Q: The target is a cysteine methyltransferase from Sphingobacteriales: MPKESPNLAKDFYTIVYEIVEQIPFGRVTTYGAIANAIGSKKSSRLVGIAMNHSHEIAPNLPAHRVVNRSGILTGQHHFLGEKSMIKLLTDEGLTIENNHVQQFEHIFWDPLNEL

The starting nanobody, numbered sequentially, is: QVQLVESGGGLVQAGGSLRLSCAVSGRTSSINVMGWFRQAPGKEREFVAGILWSGVTKYVADSAKGRFTISRDNAKNSVYLQMDSLKPEDTALYYCAAIANGRTGRLTEESTYNYWGQGTQVTVSS

The predicted pose of the binder on its target:
């Protein structure tokens, strides 16, 4: 165990948030794609935790642009401000039906390939 | 830096058509959305049409729906506004605009757009 345990979560959060800042307007990515891009593809659940905390830690982060691998808005419950996750995405020109982003394959942004 | 240059404006009779062009140069890979706005004399600048750079979604304001079409030419880094069935009330200075570099906001709000052209005049005579 070469690493100091308490500081890993903070460094991990910083890396996740830096990637999320780069997600373009009108595009979305996934928890798994972020995890894969940082070289830790088994950490998609931890990416989800980091995104949940982003509403406190980095309130200006475009957290609404992160969805699950099926294009489902699984994080929407954490959007407690004036605008829902759905509203933020539809404001950007995306169509949401039954909590699914429509045309997901065309708007998906893969940070591994597009950063 | 992104640079936008409009062209194609002019004088046209009511019922006629014009095609506006917006040539996009500079860091075009940073562009997320292209939009057209217009400002009539004495009025606020208003959204006309927008297109996600991905090409997936196009949006046209209600006042222009069915008459105006926004499109993109990938090879030429250009965006077009085809204006058909023009009316005198379409007379305005038309601006091309871009959302670039990871902004947040509404596609229809001018404050969301961070790059602007200088505008091209469209005048529709009765």
């Amino acid at each position: 165990m070469p690493k100091e345990s308490p500081n890993l979560a903070k460094d991990f959060y910083t890396i996740v948030y830096e990637i999320v800042e780069q997600i373009p307007f009108g595009r979305v990515t996934t928890y798994g794609a972020i995890a894969n891009a940082i070289g830790s593809k088994k950490s998609s659940r931890l990416v989800g935790i980091a995104m949940n905390h982003s509403h406190e830690i980095a309130p200006n982060l475009p957290a609404h642009r992160v969805v699950n691998r099926s294009g489902i808005l699984t994080g929407q419950h954490h959007f407690l401000g004036e605008k829902s996750m759905i509203k933020l995405l539809t404001d950007e020109g995306l169509t949401i039906e039954n909590n699914h982003v429509q045309q997901f394959e065309h708007i998906f942004w893969d940070p591994l390939n597009e950063l | 830096q992104v640079q936008l240059v409009e062209s194609g404006g002019g004088l046209v009779q009511a019922g006629g058509s014009l095609r506006l062009s917006c040539a996009v140069s500079g860091r075009t890979s940073s562009i997320n959305v292209m939009g057209w706005f217009r400002q009539a004399p004495g009025k606020e600048r208003e959204f006309v049409a927008g297109i996600l750079w991905s090409g997936v979604t196009k949006y046209v304001a209600d006042s222009a729906k069915g008459r105006f079409t926004i499109s993109r030419d990938n090879a030429k880094n250009s965006v077009y506004l085809q204006m058909d069935s023009l009316k005198p009330e379409d007379t305005a200075l038309y601006y091309c605009a871009a959302i670039a570099n990871g902004r947040t906001g509404r596609l229809t709000e001018e404050s969301t757009y961070n790059y602007w052209g200088q505008g091209t005049q469209v005048t529709v005579s009765s």

A: All structures and binding effects here are computed, not measured.

Q: Does N101R, in the binder's CDR3, reduce predicted binding?

A: Yes, it reduces it. N101 has no steady target contact, and with arginine no reliable complex emerges to explain the loss. The starting design remains the parent.

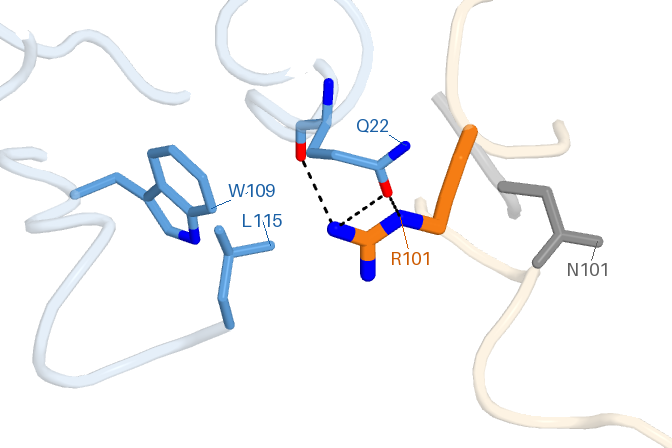
N101R near target Q22, W109 and L115, with the old side chain gray, the new orange and target residues blue. In every panel, a dashed line is a polar contact in that particular model; the description keeps to bonds found in a majority of the models.

Q: Weaker or stronger: the binder with N32D, K58T and R106K?

A: Much stronger, as modelled. In CDR1, D32 still rests against target P24 and F25, while CDR2 position 58 contacts nothing steadily either way. In CDR3, K106 stays against target D91, near the like-charged K87, but lacks arginine's salt bridge. Binder S54 gains a hydrogen bond to target R27, and V56 leaves target Q103, H106 and I107. No single swap can be credited yet, and all three enter the parent.

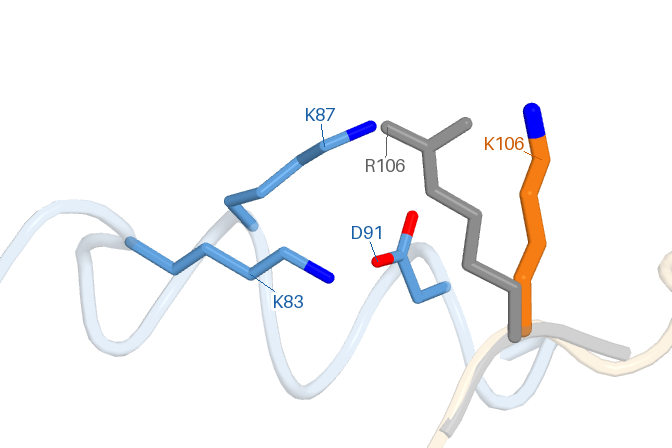
R106K with target K83, K87 and D91.

Q: Summarise the predicted consequence of Y59F, T104L and L107E.

A: Greatly reduced binding, with no dependable pose. In the parent, Y59 lies against target G93 and T104 grazes the surface. Binder L107 packs against target F25 and E92, its backbone hydrogen-bonding to that of D91. Glutamate beside that aromatic ring and those acids is a plausible culprit, though untested alone.

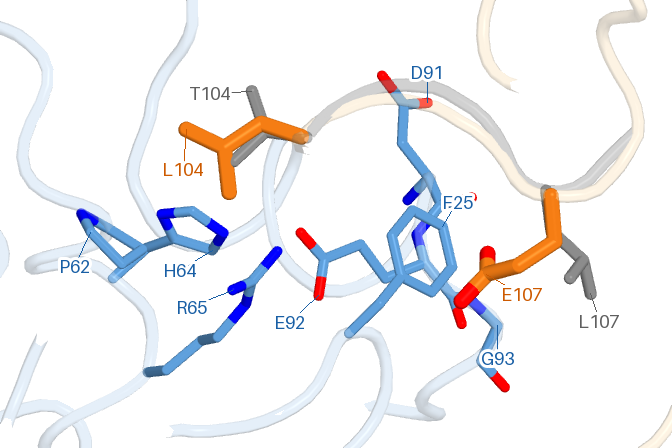
L107E and T104L overlaid on the parent's pose, with target F25, H64, D91 and E92.

Q: Is the T112I variant predicted to bind more strongly?

A: No, more weakly. Threonine in CDR3 sits against target F25, whereas isoleucine only brushes it. Binder S54 gains contact with target P24, but D32 loses it, and binder R103 loses its backbone hydrogen bond to target R65. The larger side chain may shift the fit.

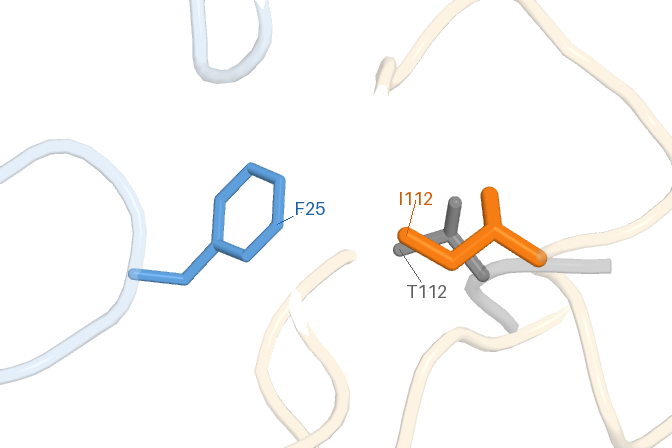
T112I with target F25.

Q: What's K106R likely to do to binding?

A: Likely diminish it sharply. Lysine lies against target D91, and restoring arginine leaves no convincing pose. This lone reversal suggests lysine contributed to the earlier gain, although the contacts don't reveal why.

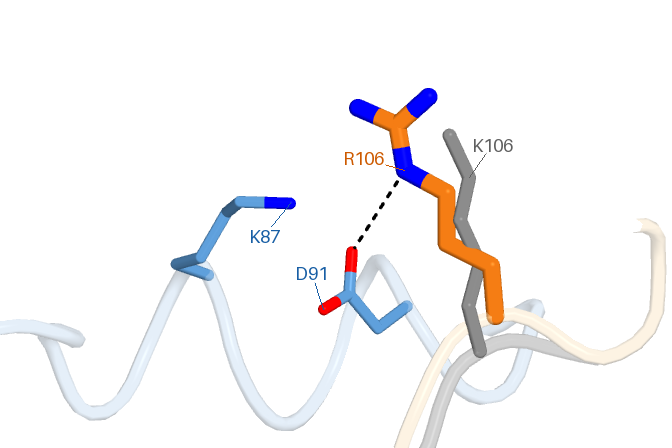
K106R with target K87 and D91.

Q: Does I99W bring stronger predicted binding than the parent's?

A: No, binding weakens greatly. I99 in CDR3 packs against target F25, and the tryptophan variant finds no reliable placement. Its double ring is probably too bulky here.

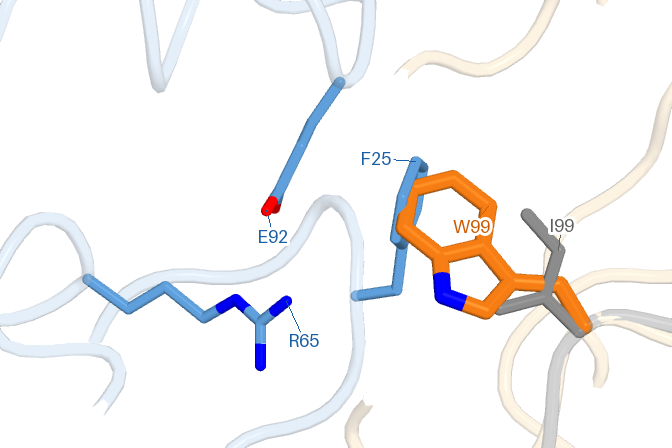
I99W overlaid on the parent's pose, with target F25, R65 and E92.

Q: Do S54N, T57V and K106P reduce predicted binding?

A: Yes, severely, and the pose becomes uncertain. In the parent, S54 hydrogen-bonds to target R27, T57 skims target H106 and I107, and K106 meets target D91. Proline removes a charge and constrains the backbone beside binder L107, which could matter, but any of the swaps may contribute.

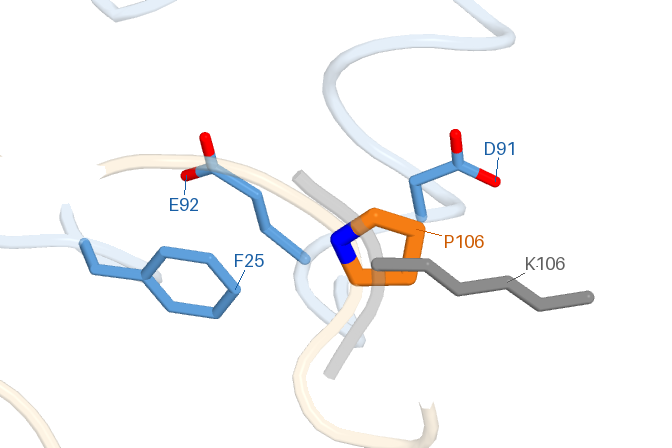
K106P overlaid on the parent's pose, with target F25, D91 and E92.

Q: Weaker or stronger: the binder with T57K?

A: Stronger, by prediction. Threonine in CDR2 only skims target H106 and I107, while lysine hydrogen-bonds to the backbone of target G93. Its long, amine-tipped side chain seems suited to reaching that loop. Binder D32 also gains a hydrogen bond to the target's F25 backbone. K57 joins the parent.

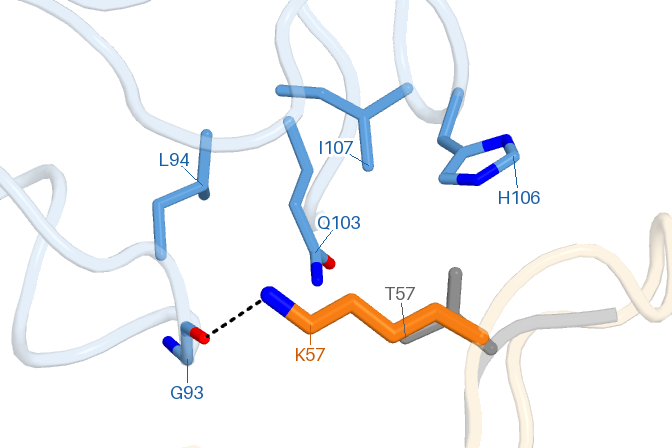
T57K with target G93, L94, Q103, H106 and I107.

Q: Summarise the predicted consequence of S54T, I99L and L107V.

A: Much reduced binding. T54 loses serine's hydrogen bond to target R27. L99 and V107 still meet target F25, but the shorter valine no longer reaches E92. Binder D32 and L52 also lose contacts along target P24 to G26. New hydrogen bonds from binder Y59 and T104 to target E92 apparently cannot compensate.

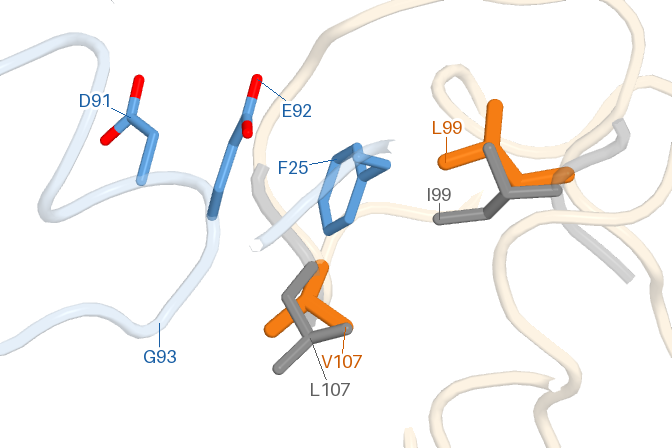
L107V and I99L with target F25, D91, E92 and G93.

Q: Is the V56I variant predicted to bind more strongly?

A: No, it appears comparable. In CDR2, isoleucine keeps valine's contact with target R27 and adds target H106 and I107, including a backbone hydrogen bond to H106. Binder S54 loses its bond to R27, perhaps cancelling the benefit. The parent keeps valine.

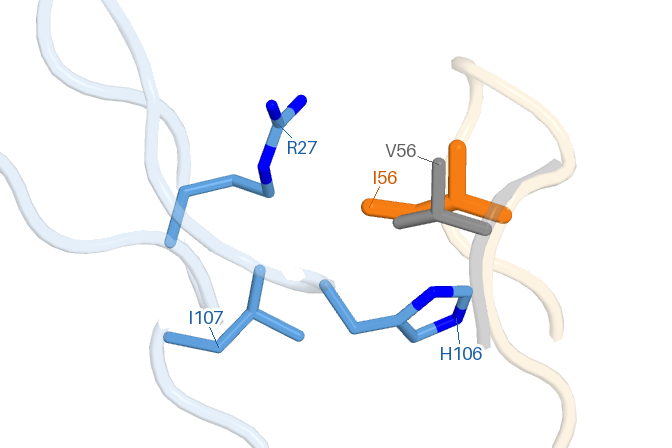
V56I with target R27, H106 and I107.

Q: What are I99L, T104D and L107E likely to do to binding?

A: Likely diminish it greatly, leaving no trustworthy pose. The parent's I99 and L107 pack against target F25, and T104 and L107 both lie near target E92. Two added acids might be repelled there. Both variants containing E107 fare badly, though neither isolates it.

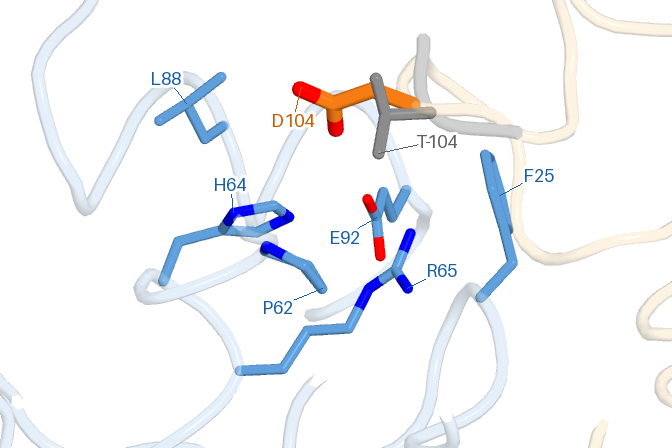
T104D overlaid on the parent's pose, with target F25, H64, R65 and E92.

Q: Does L52G bring stronger predicted binding than the parent's?

A: No, binding weakens. Leucine in CDR2 covers target G26 and R27, and glycine makes no lasting contact. Removing the side chain presumably leaves a gap.

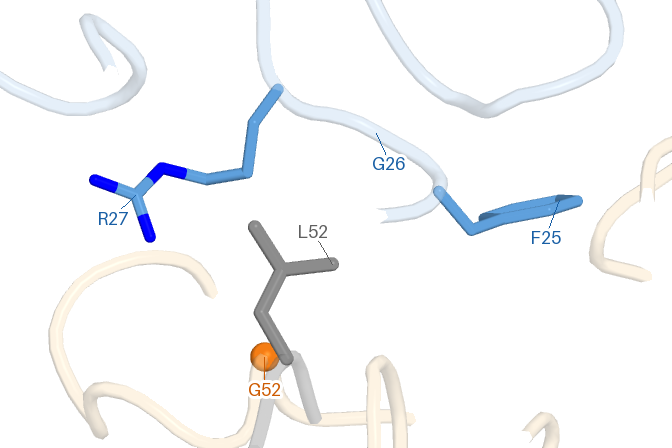
L52G with target F25, G26 and R27.

Q: Do D32E, V56I and K57L reduce predicted binding?

A: Yes, sharply. E32 preserves aspartate's contacts, and I56 moves from target R27 to H106. L57 touches target I107 but cannot supply lysine's hydrogen bond to G93. Binder L52 and S54 also lose their hold around target R27. Since V56I alone is neutral, suspicion falls on the other swaps or the combination.

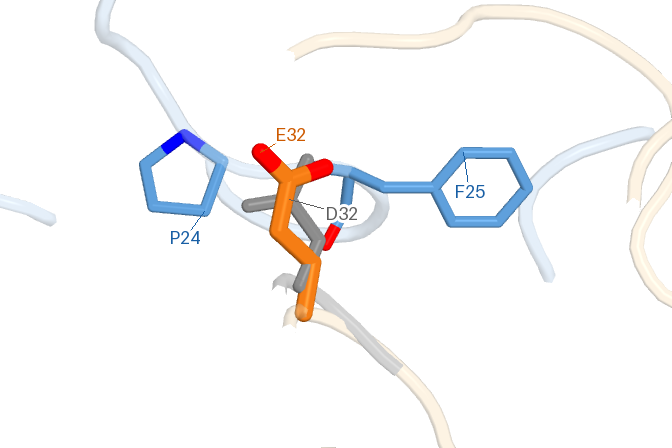
D32E with target P24 and F25.

Q: Weaker or stronger: the binder with D32L, L52M and L107Y?

A: Far weaker in the prediction, with no settled pose. All three parent residues grip the target's P24 to R27 loop. Leucine lacks aspartate's hydrogen-bonding side chain, and tyrosine may crowd target F25, but their effects cannot be separated.

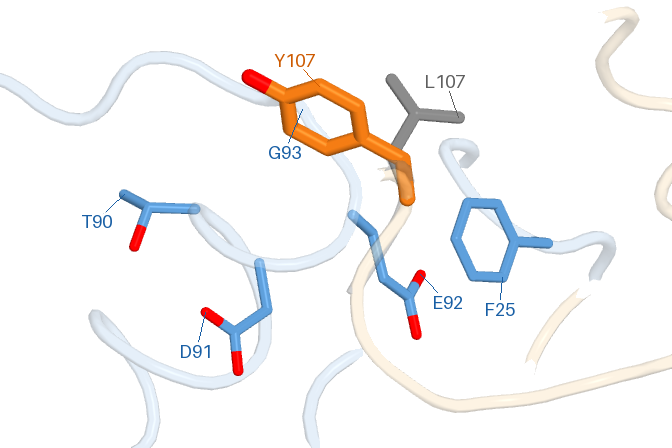
L107Y with target F25, T90, D91, E92 and G93.

Q: Summarise the predicted consequence of N101R on the current parent.

A: Enhanced binding. Where asparagine has no steady contact, arginine hydrogen-bonds to both the side chain and backbone of target Q22 and packs against Q22 and P24, although binder S54 loses its bond to target R27. The same swap hurts in the first round, so the intervening changes may position CDR3 to use arginine's reach. R101 joins the parent.

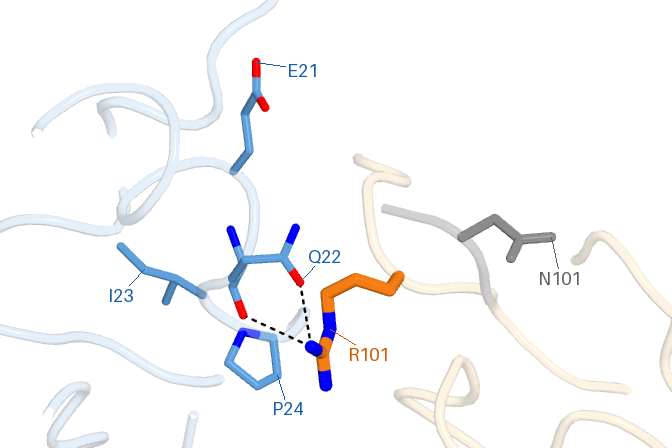
N101R with target E21, Q22, I23 and P24.

Q: Is the variant with V56A, Y59F and I99T predicted to bind more strongly?

A: No, more weakly. A56 retains only a glancing contact with target H106, and F59 meets target G93 as tyrosine does. T99 merely brushes target F25, where isoleucine packs against it. That lost hydrophobic contact is a plausible, unproven cause.

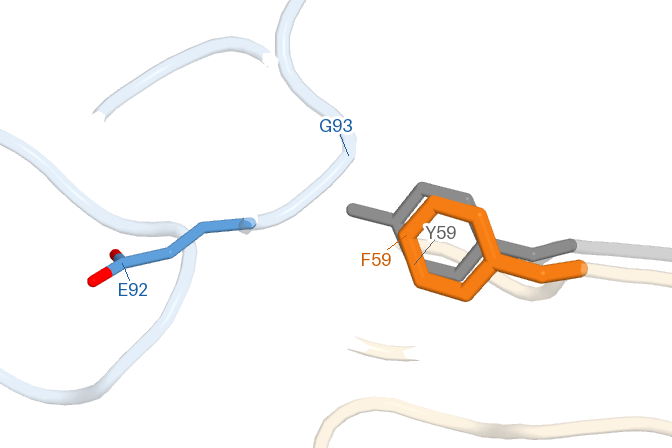
Y59F with target E92 and G93.

Q: Which design comes out best?

A: The one carrying N32D, T57K, K58T, N101R and R106K, predicted to bind far better than the start: QVQLVESGGGLVQAGGSLRLSCAVSGRTSSIDVMGWFRQAPGKEREFVAGILWSGVKTYVADSAKGRFTISRDNAKNSVYLQMDSLKPEDTALYYCAAIARGRTGKLTEESTYNYWGQGTQVTVSS

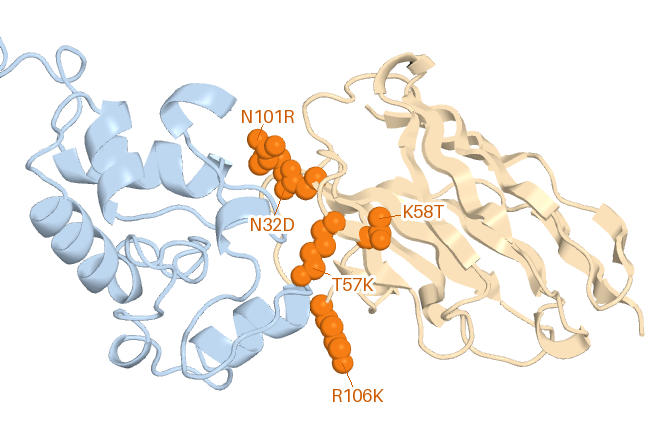
The final complex, target pale blue and binder pale orange, with side chains that differ from the start as orange spheres.

Q: What does this target want from a binder?

A: The predictions favor a close fit around target F25, supplied by binder V33, I99, L107 and T112, with D32 bonding to its backbone and L52 covering neighboring target G26 and R27. These mostly modest, largely nonpolar side chains appear hard to replace.

Around that core, they favor long, basic binder residues: K57 for target G93, lysine over arginine at 106 for target D91, and, once the other swaps are present, R101 for target Q22. Backbone hydrogen bonds from binder L107 to target D91 and from R103 to target R65 persist in the best design.

They disfavor extra bulk at binder positions 99 and 112, and removing the side chain at 52. Acids near target D91 and E92 also look risky, though that evidence comes only from combined swaps.